# Designing a minibinder against ribosomal protein uL18

A surface rich in arginine and lysine poses a chemical problem: it attracts acidic partners, but charge alone does little to specify where they sit. This site on the bacterial large ribosomal subunit protein uL18 mixes such basic residues with strands bearing tyrosines, small side chains and polar groups. A binder has to match their shape while compensating for the water it displaces.

Target sequence: MNKNKLKAKRQWRRRKGARKTMIGTADKPRLAVYRSLNHVYAQVIDDLEGHTLASASTRDKGMGLDKTGGVEAAKAVGQKLAERASAAGVKKVVFDRGGFQYHGRVKALADGAREGGLQF

Starting binder, 66 residues: PPYDAFENIADVAEEYLDDKEKGKKKLQDIIENPEKYSHLFPAGFEDFKEFYKFMIEDIKEEFFDQ

Here is the predicted structure of the unmutated complex.
């Protein structure tokens, strides 16, 4: 069995065991993160109304990213997400790292979102 | 319960951990026909289709591609 496949299974199982306690609302939406090998994806979700309010990822056009898999790219995604979330009227979020550890690209995304004005 | 496309797609992929070709086909069907699977996404996901497409493609690769 491939080491990357085992790592993905372990991360997914941790996420599943910890999930279901974090709920975003209109006043304090949930900033949800997914991290793949080469990309990060983030969305701001009002779970009670079932709406995505903003999203950003390293796949976005016009980001000008030389490399998508590094901490600099993840920080840029966080900054862009904060910009878009602000335009949608969002000021505060609850940060949902899911099953991913809070370091590296996940932390960089959070740092960028804070620098862009999101409070959490 | 919260609608989180990350968790919902990962849950679908889990059902096929022992049959990667079927899992790939399932996730590809979701990518191509998201309205058929609207229960896996937040409401208004149509405004973010490309975001979810790329995310699901990455999930598919991470779970099933070697």
């Amino acid at each position: 069995m491939n080491k990357n496949k085992l790592k993905a299974k372990r991360q997914w199982r941790r996420r599943k065991g910890a999930r279901k306690t974090m709920i975003g609302t209109a006043d304090k939406p949930r900033l949800a993160v997914y991290r793949s090998l080469n990309h990060v994806y983030a969305q701001v979700i009002d779970d009670l109304e079932g709406h995505t309010l903003a999203s950003a990822s390293t796949r976005d056009k016009g980001m000008g990213l030389d490399k998508t898999g590094g901490v600099e790219a993840a920080k840029a995604v966080g900054q862009k997400l904060a910009e878009r979330a602000s335009a949608a009227g969002v000021k505060k979020v609850v940060f949902d790292r899911g099953g991913f550890q809070y370091h590296g690209r996940v932390k960089a995304l959070a740092d960028g979102a804070r620098e862009g004005g999101l409070q959490f | 319960p919260p609608y989180d496309a990350f968790e919902n797609i990962a849950d679908v992929a889990e059902e096929y951990l022992d049959d990667k070709e079927k899992g790939k086909k399932k996730l590809q069907d979701i990518i191509e026909n998201p309205e058929k699977y609207s229960h896996l996404f937040p409401a208004g996901f149509e405004d973010f289709k490309e975001f979810y497409k790329f995310m699901i493609e990455d999930i598919k690769e991470e779970f099933f591609d070697q």

All structures and binding outcomes here are predictions from modelling, not measurements. Each trial edits the best design so far, called the parent. Edits always refer to binder positions.

## Trial 1: A43L

With A43L, the binder is predicted to hold the target about as tightly as the parent. This loop residue keeps its backbone hydrogen bond to target G50, loses one to target H51, and now rests against both. The exchange may roughly balance, and the edit is not kept.

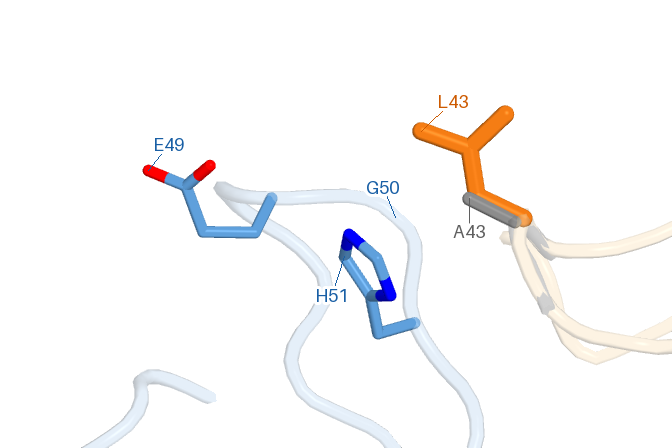
A43L beside target E49, G50 and H51, with the old side chain gray, the new one orange and target residues blue. Dashes in these pictures mark polar contacts in a single prediction; some don't hold up in repeat predictions, and the text doesn't count them.

## Trial 2: D58Y

If the binder carries D58Y, its complex is expected to form far less readily. The aspartate in helix 3 hydrogen-bonds to target S36 and Y41 and forms a salt bridge with target R59. The variant has no reliable pose, but a bulky, neutral ring plausibly cannot serve this polar cluster. Aspartate stays.

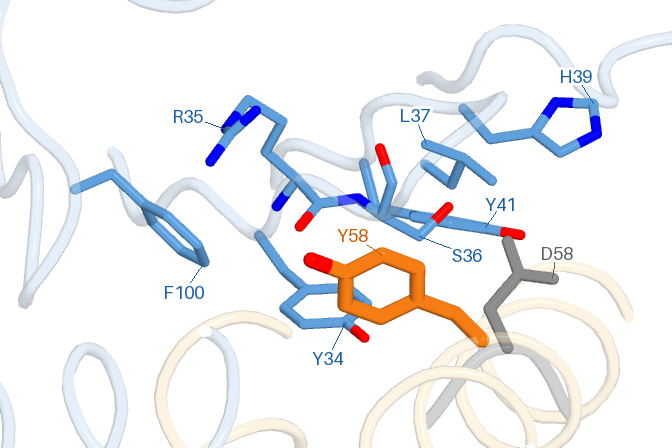
D58Y laid onto the parent's pose, near target Y34, S36, H39 and Y41.

## Trial 3: A10I

Introducing A10I leaves predicted affinity about unchanged. Alanine in helix 1 only grazes target W12, whereas isoleucine reaches target R15 and Y34. Binder M55 and E62 lose their contacts with that tyrosine, perhaps offsetting the gain. The parent stands.

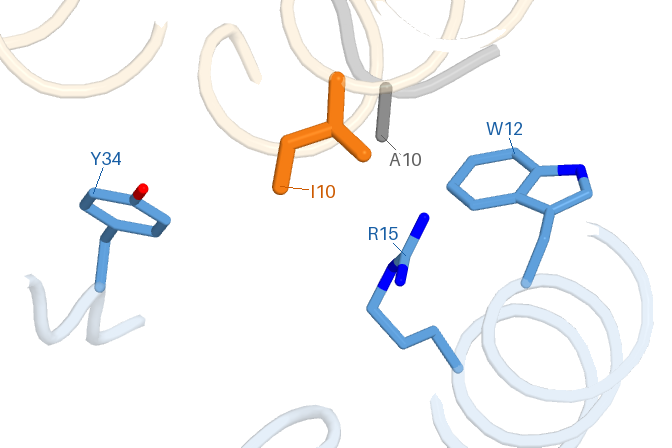
A10I with target W12, R15 and Y34.

## Trial 4: F54I/M55Y/D58A

The prediction places F54I/M55Y/D58A far below the parent. All three original residues lie in helix 3 against target Y41, and the variant cannot be placed with confidence. Losing the polar bonds of binder D58 is a likely factor, consistent with D58Y, but the edits cannot be separated. None is kept.

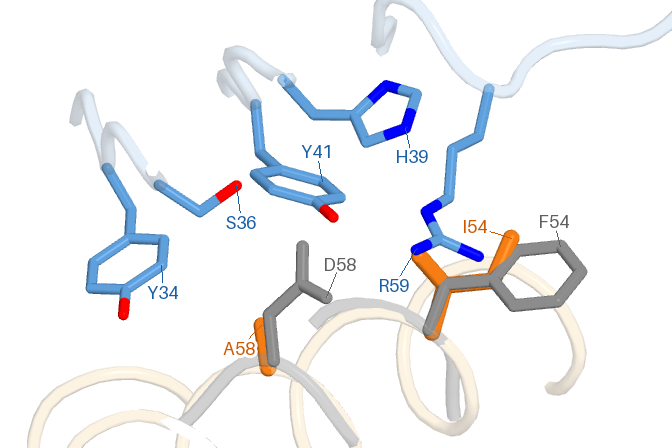
D58A and F54I with target Y34, S36, Y41 and R59.

## Trial 5: F54D

The F54D variant is predicted to bind much like the parent. Phenylalanine lies against target Y41 and R59. Aspartate gives up the tyrosine packing, retains the backbone hydrogen bond to it, and adds a salt bridge to the arginine. Charge pairing may compensate for the lost ring, but the parent remains unchanged.

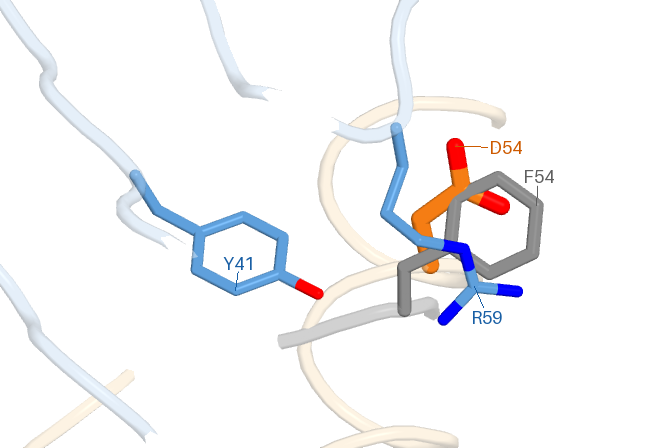
F54D with target Y41 and R59.

## Trial 6: F6W/A10D/F48Y

With F6W/A10D/F48Y, the complex is expected to form less readily. In the parent, binder F6 in helix 1 meets target Y34, binder A10 makes little contact, and loop residue F48 covers target T52, A54 and S55. Larger rings or the new charge might fit poorly, but without a trustworthy pose the cause is unresolved. The edits are dropped.

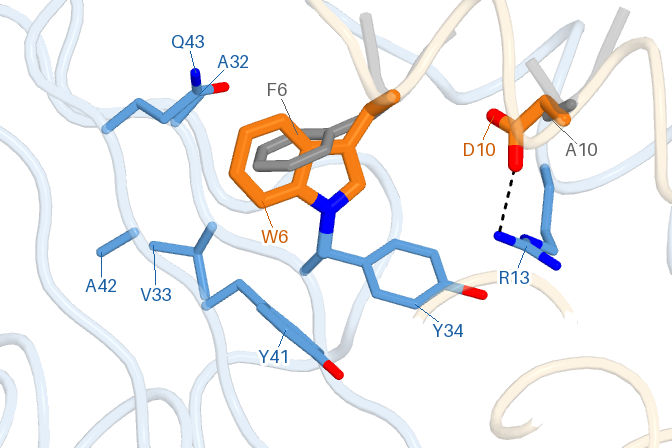
F6W and A10D near target R13, A32, Y34 and Y41.

## Trial 7: F51L/Y52L/F54V

Introducing F51L/Y52L/F54V greatly decreases predicted affinity. In helix 3, binder F51 spans target Y41 to Q43 and S55 to S57, binder Y52 hydrogen-bonds to target Q43 and T52, and binder F54 leans on target Y41 and R59. No dependable pose emerges. Smaller aliphatic side chains probably cover this surface poorly, and leucine lacks tyrosine's hydroxyl. The parent is retained.

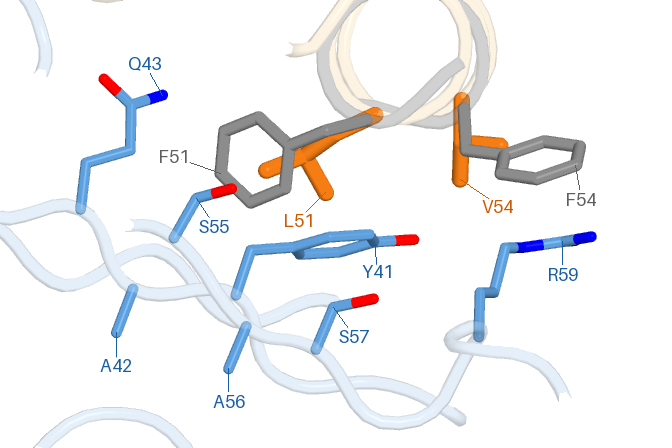
F51L and F54V with target Y41, Q43, S55 and R59.

## Trial 8: A10L/H39E/F54D

With A10L/H39E/F54D, the binder is predicted to bind more tightly. Leucine reaches target R15 and Y34, which alanine does not, and binder D11 and E14 gain salt bridges to that arginine. Binder D54 makes backbone hydrogen bonds to target Y41 and now R59, while loop position 39 has no stable contact before or after.

F54D alone and the similar A10I each make little difference, so the gain may reflect the combination, leucine's shape, or more negative charge facing a basic target. All three edits carry forward.

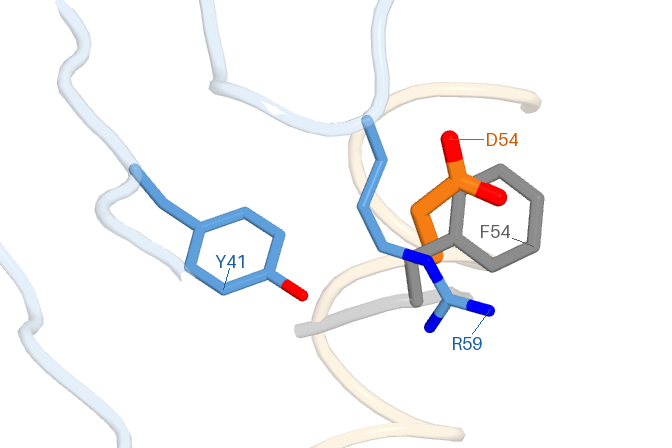
The F54D edit beside target Y41 and R59.

## Trial 9: D4N

After D4N, the complex is expected to form about as readily. The loop aspartate pairs with target R30 but also sits near the negative target D96. Asparagine instead touches target I45. Removing an attraction and a repulsion together may cancel out, and the edit is not adopted.

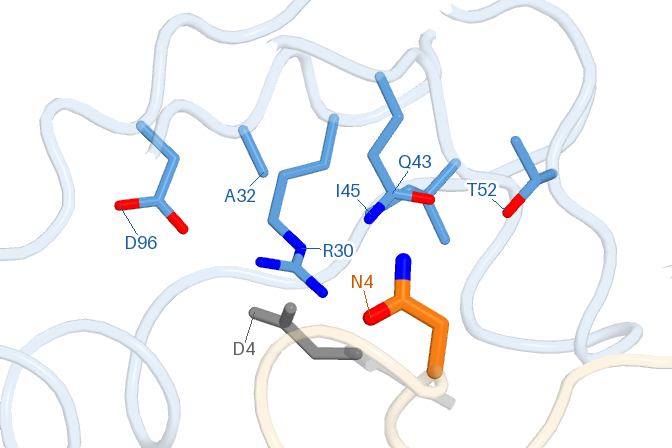
D4N with target R30, I45 and D96.

## Trial 10: F45V

Introducing F45V increases predicted affinity. Neither residue at this loop position contacts the target consistently, but nearby binder A43 gains backbone hydrogen bonds with target T52. The effect therefore looks indirect: the smaller, branched valine may help the loop settle against the target strand. This variant becomes the parent.

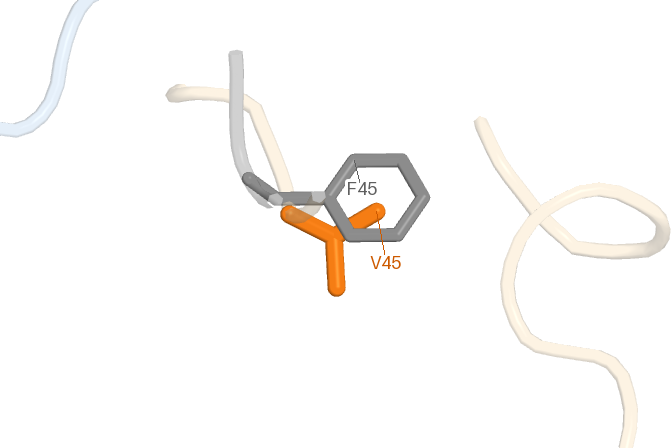
F45V, with no target residue close enough to be drawn.

## Trial 11: L10A/E14G/D54I

Modelling places L10A/E14G/D54I far below the parent. In the current parent, binder L10 lies against target R13 and Y34, and binder E14 pairs with target R10. Alanine and glycine lose these contacts, and glycine may also weaken helix 1. Isoleucine still touches target R59 but offers no opposing charge. Any of these could contribute, and all are discarded.

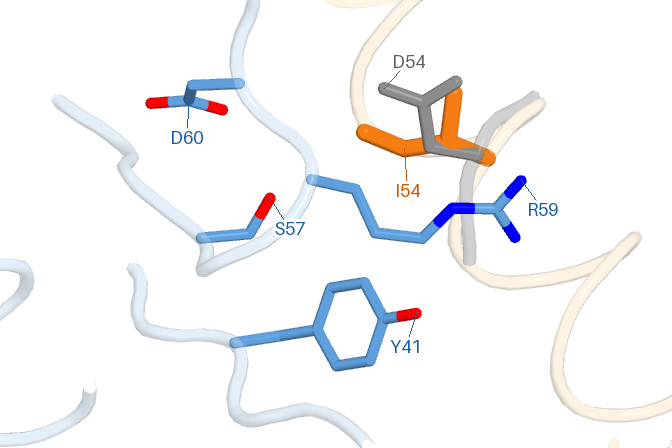
D54I with target Y41, S57, R59 and D60.

## Trial 12: P42H/Y52G/D54Q

The P42H/Y52G/D54Q variant is predicted to bind far more loosely. Histidine in the loop meets target G50 more fully than proline, and glutamine adds a hydrogen bond to target S57, but glycine abandons tyrosine's hold on target Q43. The binder shifts and loses its backbone bonds to target T52. The missing tyrosine is a plausible cause, though not isolated. The parent stands.

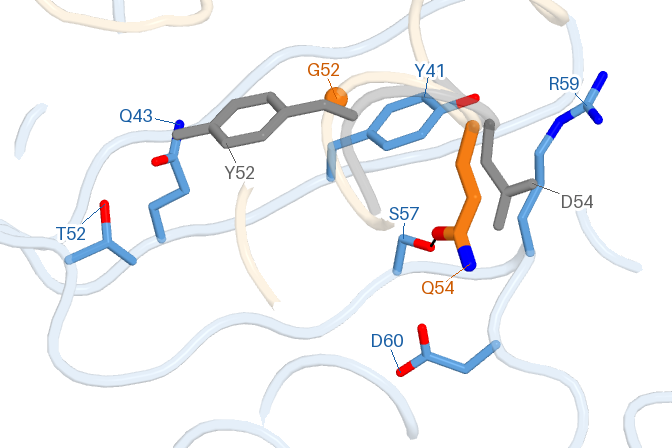
D54Q and Y52G with target Y41, Q43, T52, S57 and R59.

## Trial 13: D4P/D54P/E62D

With D4P/D54P/E62D, the complex is expected to form far less readily. Binder P4 touches target R30 and I45 but forfeits the salt bridge, and binder P54 puts a residue with no backbone NH into helix 3, possibly distorting it. Binder D62 gains hydrogen bonds to target Y34 and L37, which glutamate only brushes, yet the pose moves and the backbone bonds to target T52 disappear. Nothing carries forward.

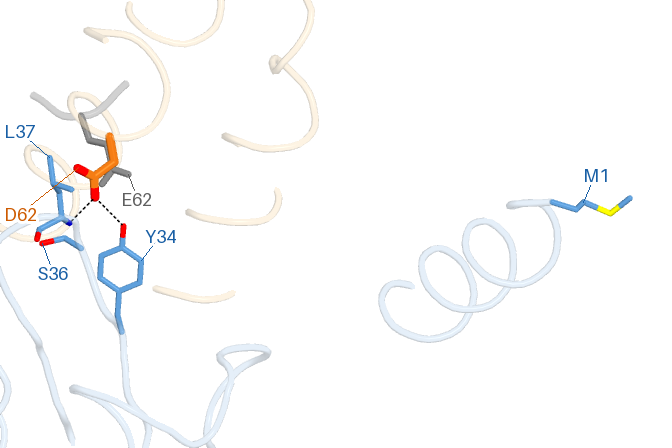
E62D with target M1, Y34, S36 and L37.

## Trial 14: E7D/L10F/F51D

Introducing E7D/L10F/F51D sharply lowers predicted affinity. In the parent, binder E7 in helix 1 has no lasting contact, binder L10 meets target R13 and Y34, and binder F51 covers two target strands. The variant yields no reliable pose. Replacing that broadly packed ring with a charge that is costly to bury is the leading suspect, although the other edits may matter. All are dropped.

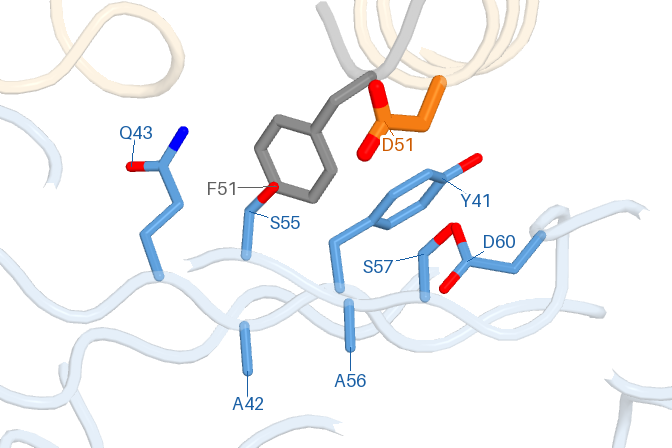
F51D with target Y41, A42, Q43, S55, A56 and S57.

## Trial 15: F48Q

The prediction puts F48Q above the parent. Phenylalanine lies across target T52, A54 and S55, while glutamine keeps the threonine contact and hydrogen-bonds to the serine. An amide may suit this hydroxyl-bearing patch better than a ring. The pose also shifts, pairing binder E61 with target R59 and separating binder I59 from target Y34. The edit joins the parent.

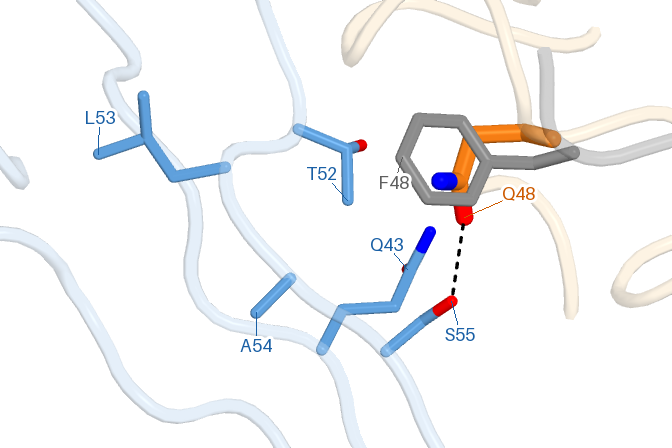
F48Q with target Q43, T52, A54 and S55.

## Trial 16: P1V

With P1V, the binder is predicted to bind about as tightly. The terminal proline makes a backbone hydrogen bond to target K20, and valine rests against that lysine instead. A chain end may readily tolerate such a trade. Proline stays.

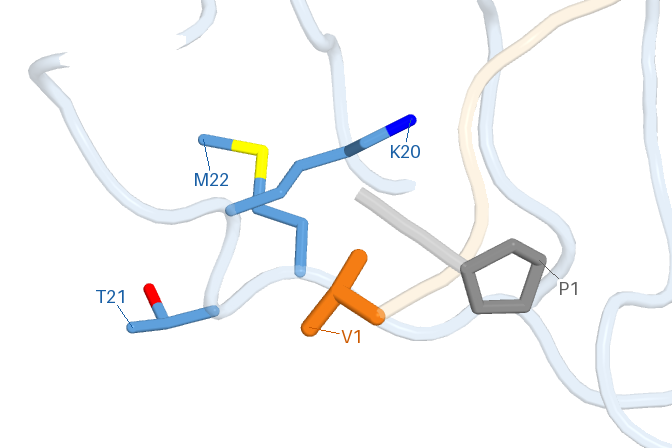
P1V with target K20, T21 and M22.

## Trial 17: A43I/E61D/E62D

After A43I/E61D/E62D, the complex is expected to form far less readily. Isoleucine bonds to the backbone of target G50, losing alanine's bonds to target T52. In helix 3, the shorter binder D61 no longer reaches target R59, and binder D62 trades target M1 for Y34 and S36 as the pose moves. The lost loop bonds and salt bridge may outweigh the gains. The edits are set aside.

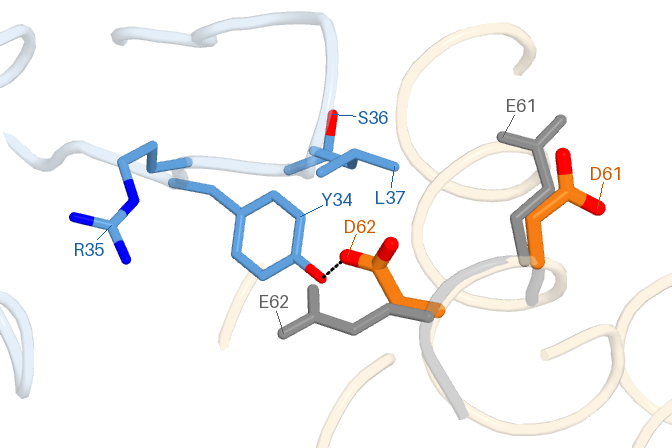
E62D and E61D near target Y34, R35, S36 and L37, with the old binder laid onto the new pose.

## Trial 18: E46N

Introducing E46N leaves predicted affinity essentially unchanged. Neither side chain at this loop position engages the target steadily, so there is apparently little to gain or lose. The parent is kept.

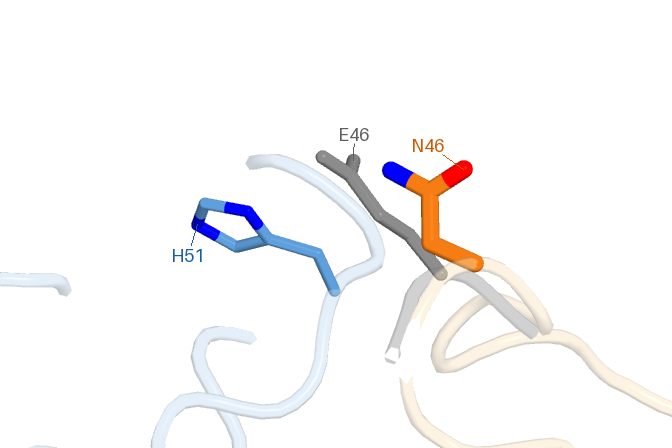
E46N near target H51.

## The final design

The best design is the one from trial 15, carrying A10L/H39E/F45V/F48Q/F54D. It is predicted to bind far better than the starting design, with a confidently modelled interface.

Final sequence: PPYDAFENILDVAEEYLDDKEKGKKKLQDIIENPEKYSELFPAGVEDQKEFYKDMIEDIKEEFFDQ

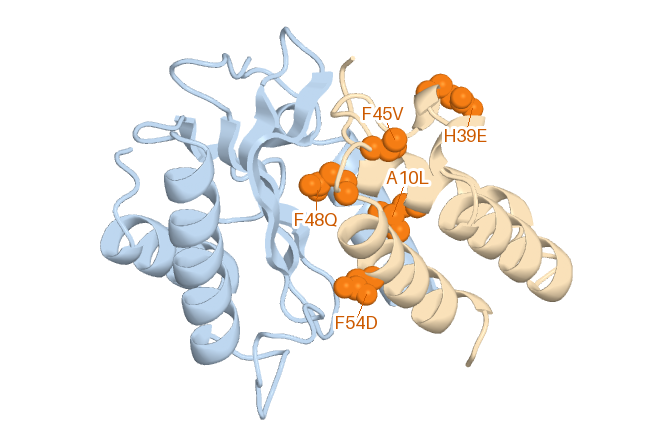
The final complex, with the target pale blue, the binder pale orange and side chains that differ from the start as orange spheres.

## What this target wants from a binder

The predictions favor an aromatic center surrounded by polar contacts. In helix 3, binder F51 spans the strands around target A42 and A56, binder Y52 hydrogen-bonds to target Q43, and binder M55 offers nonpolar packing to target Y34 and Y41. These three are altered only in combined edits, so their individual importance is inferred. The case for a small acidic residue at binder 58, bonding to target S36 and Y41, has the support of a single edit.

In the binder's loop, the predictions favor valine at 45 and glutamine at 48, with the backbone of A43 bonded to target T52. Along helix 1, they favor designs that retain F6 against target Y34 and carry leucine at 10. Acidic binder residues complement the basic surroundings: D11 and E14 face target R13 and R10, while D54, E57 and E61 gather around target R59. Binder position 54 needs no ring, and the single edits tried at 1, 4 and 46 matter little.

The predictions argue against a bulky ring at binder 58. With less certainty about individual edits, they also disfavor stripping the rings from 51 and 52, putting glycine or proline into the contacting helices, and disturbing the loop's backbone bonds to the target.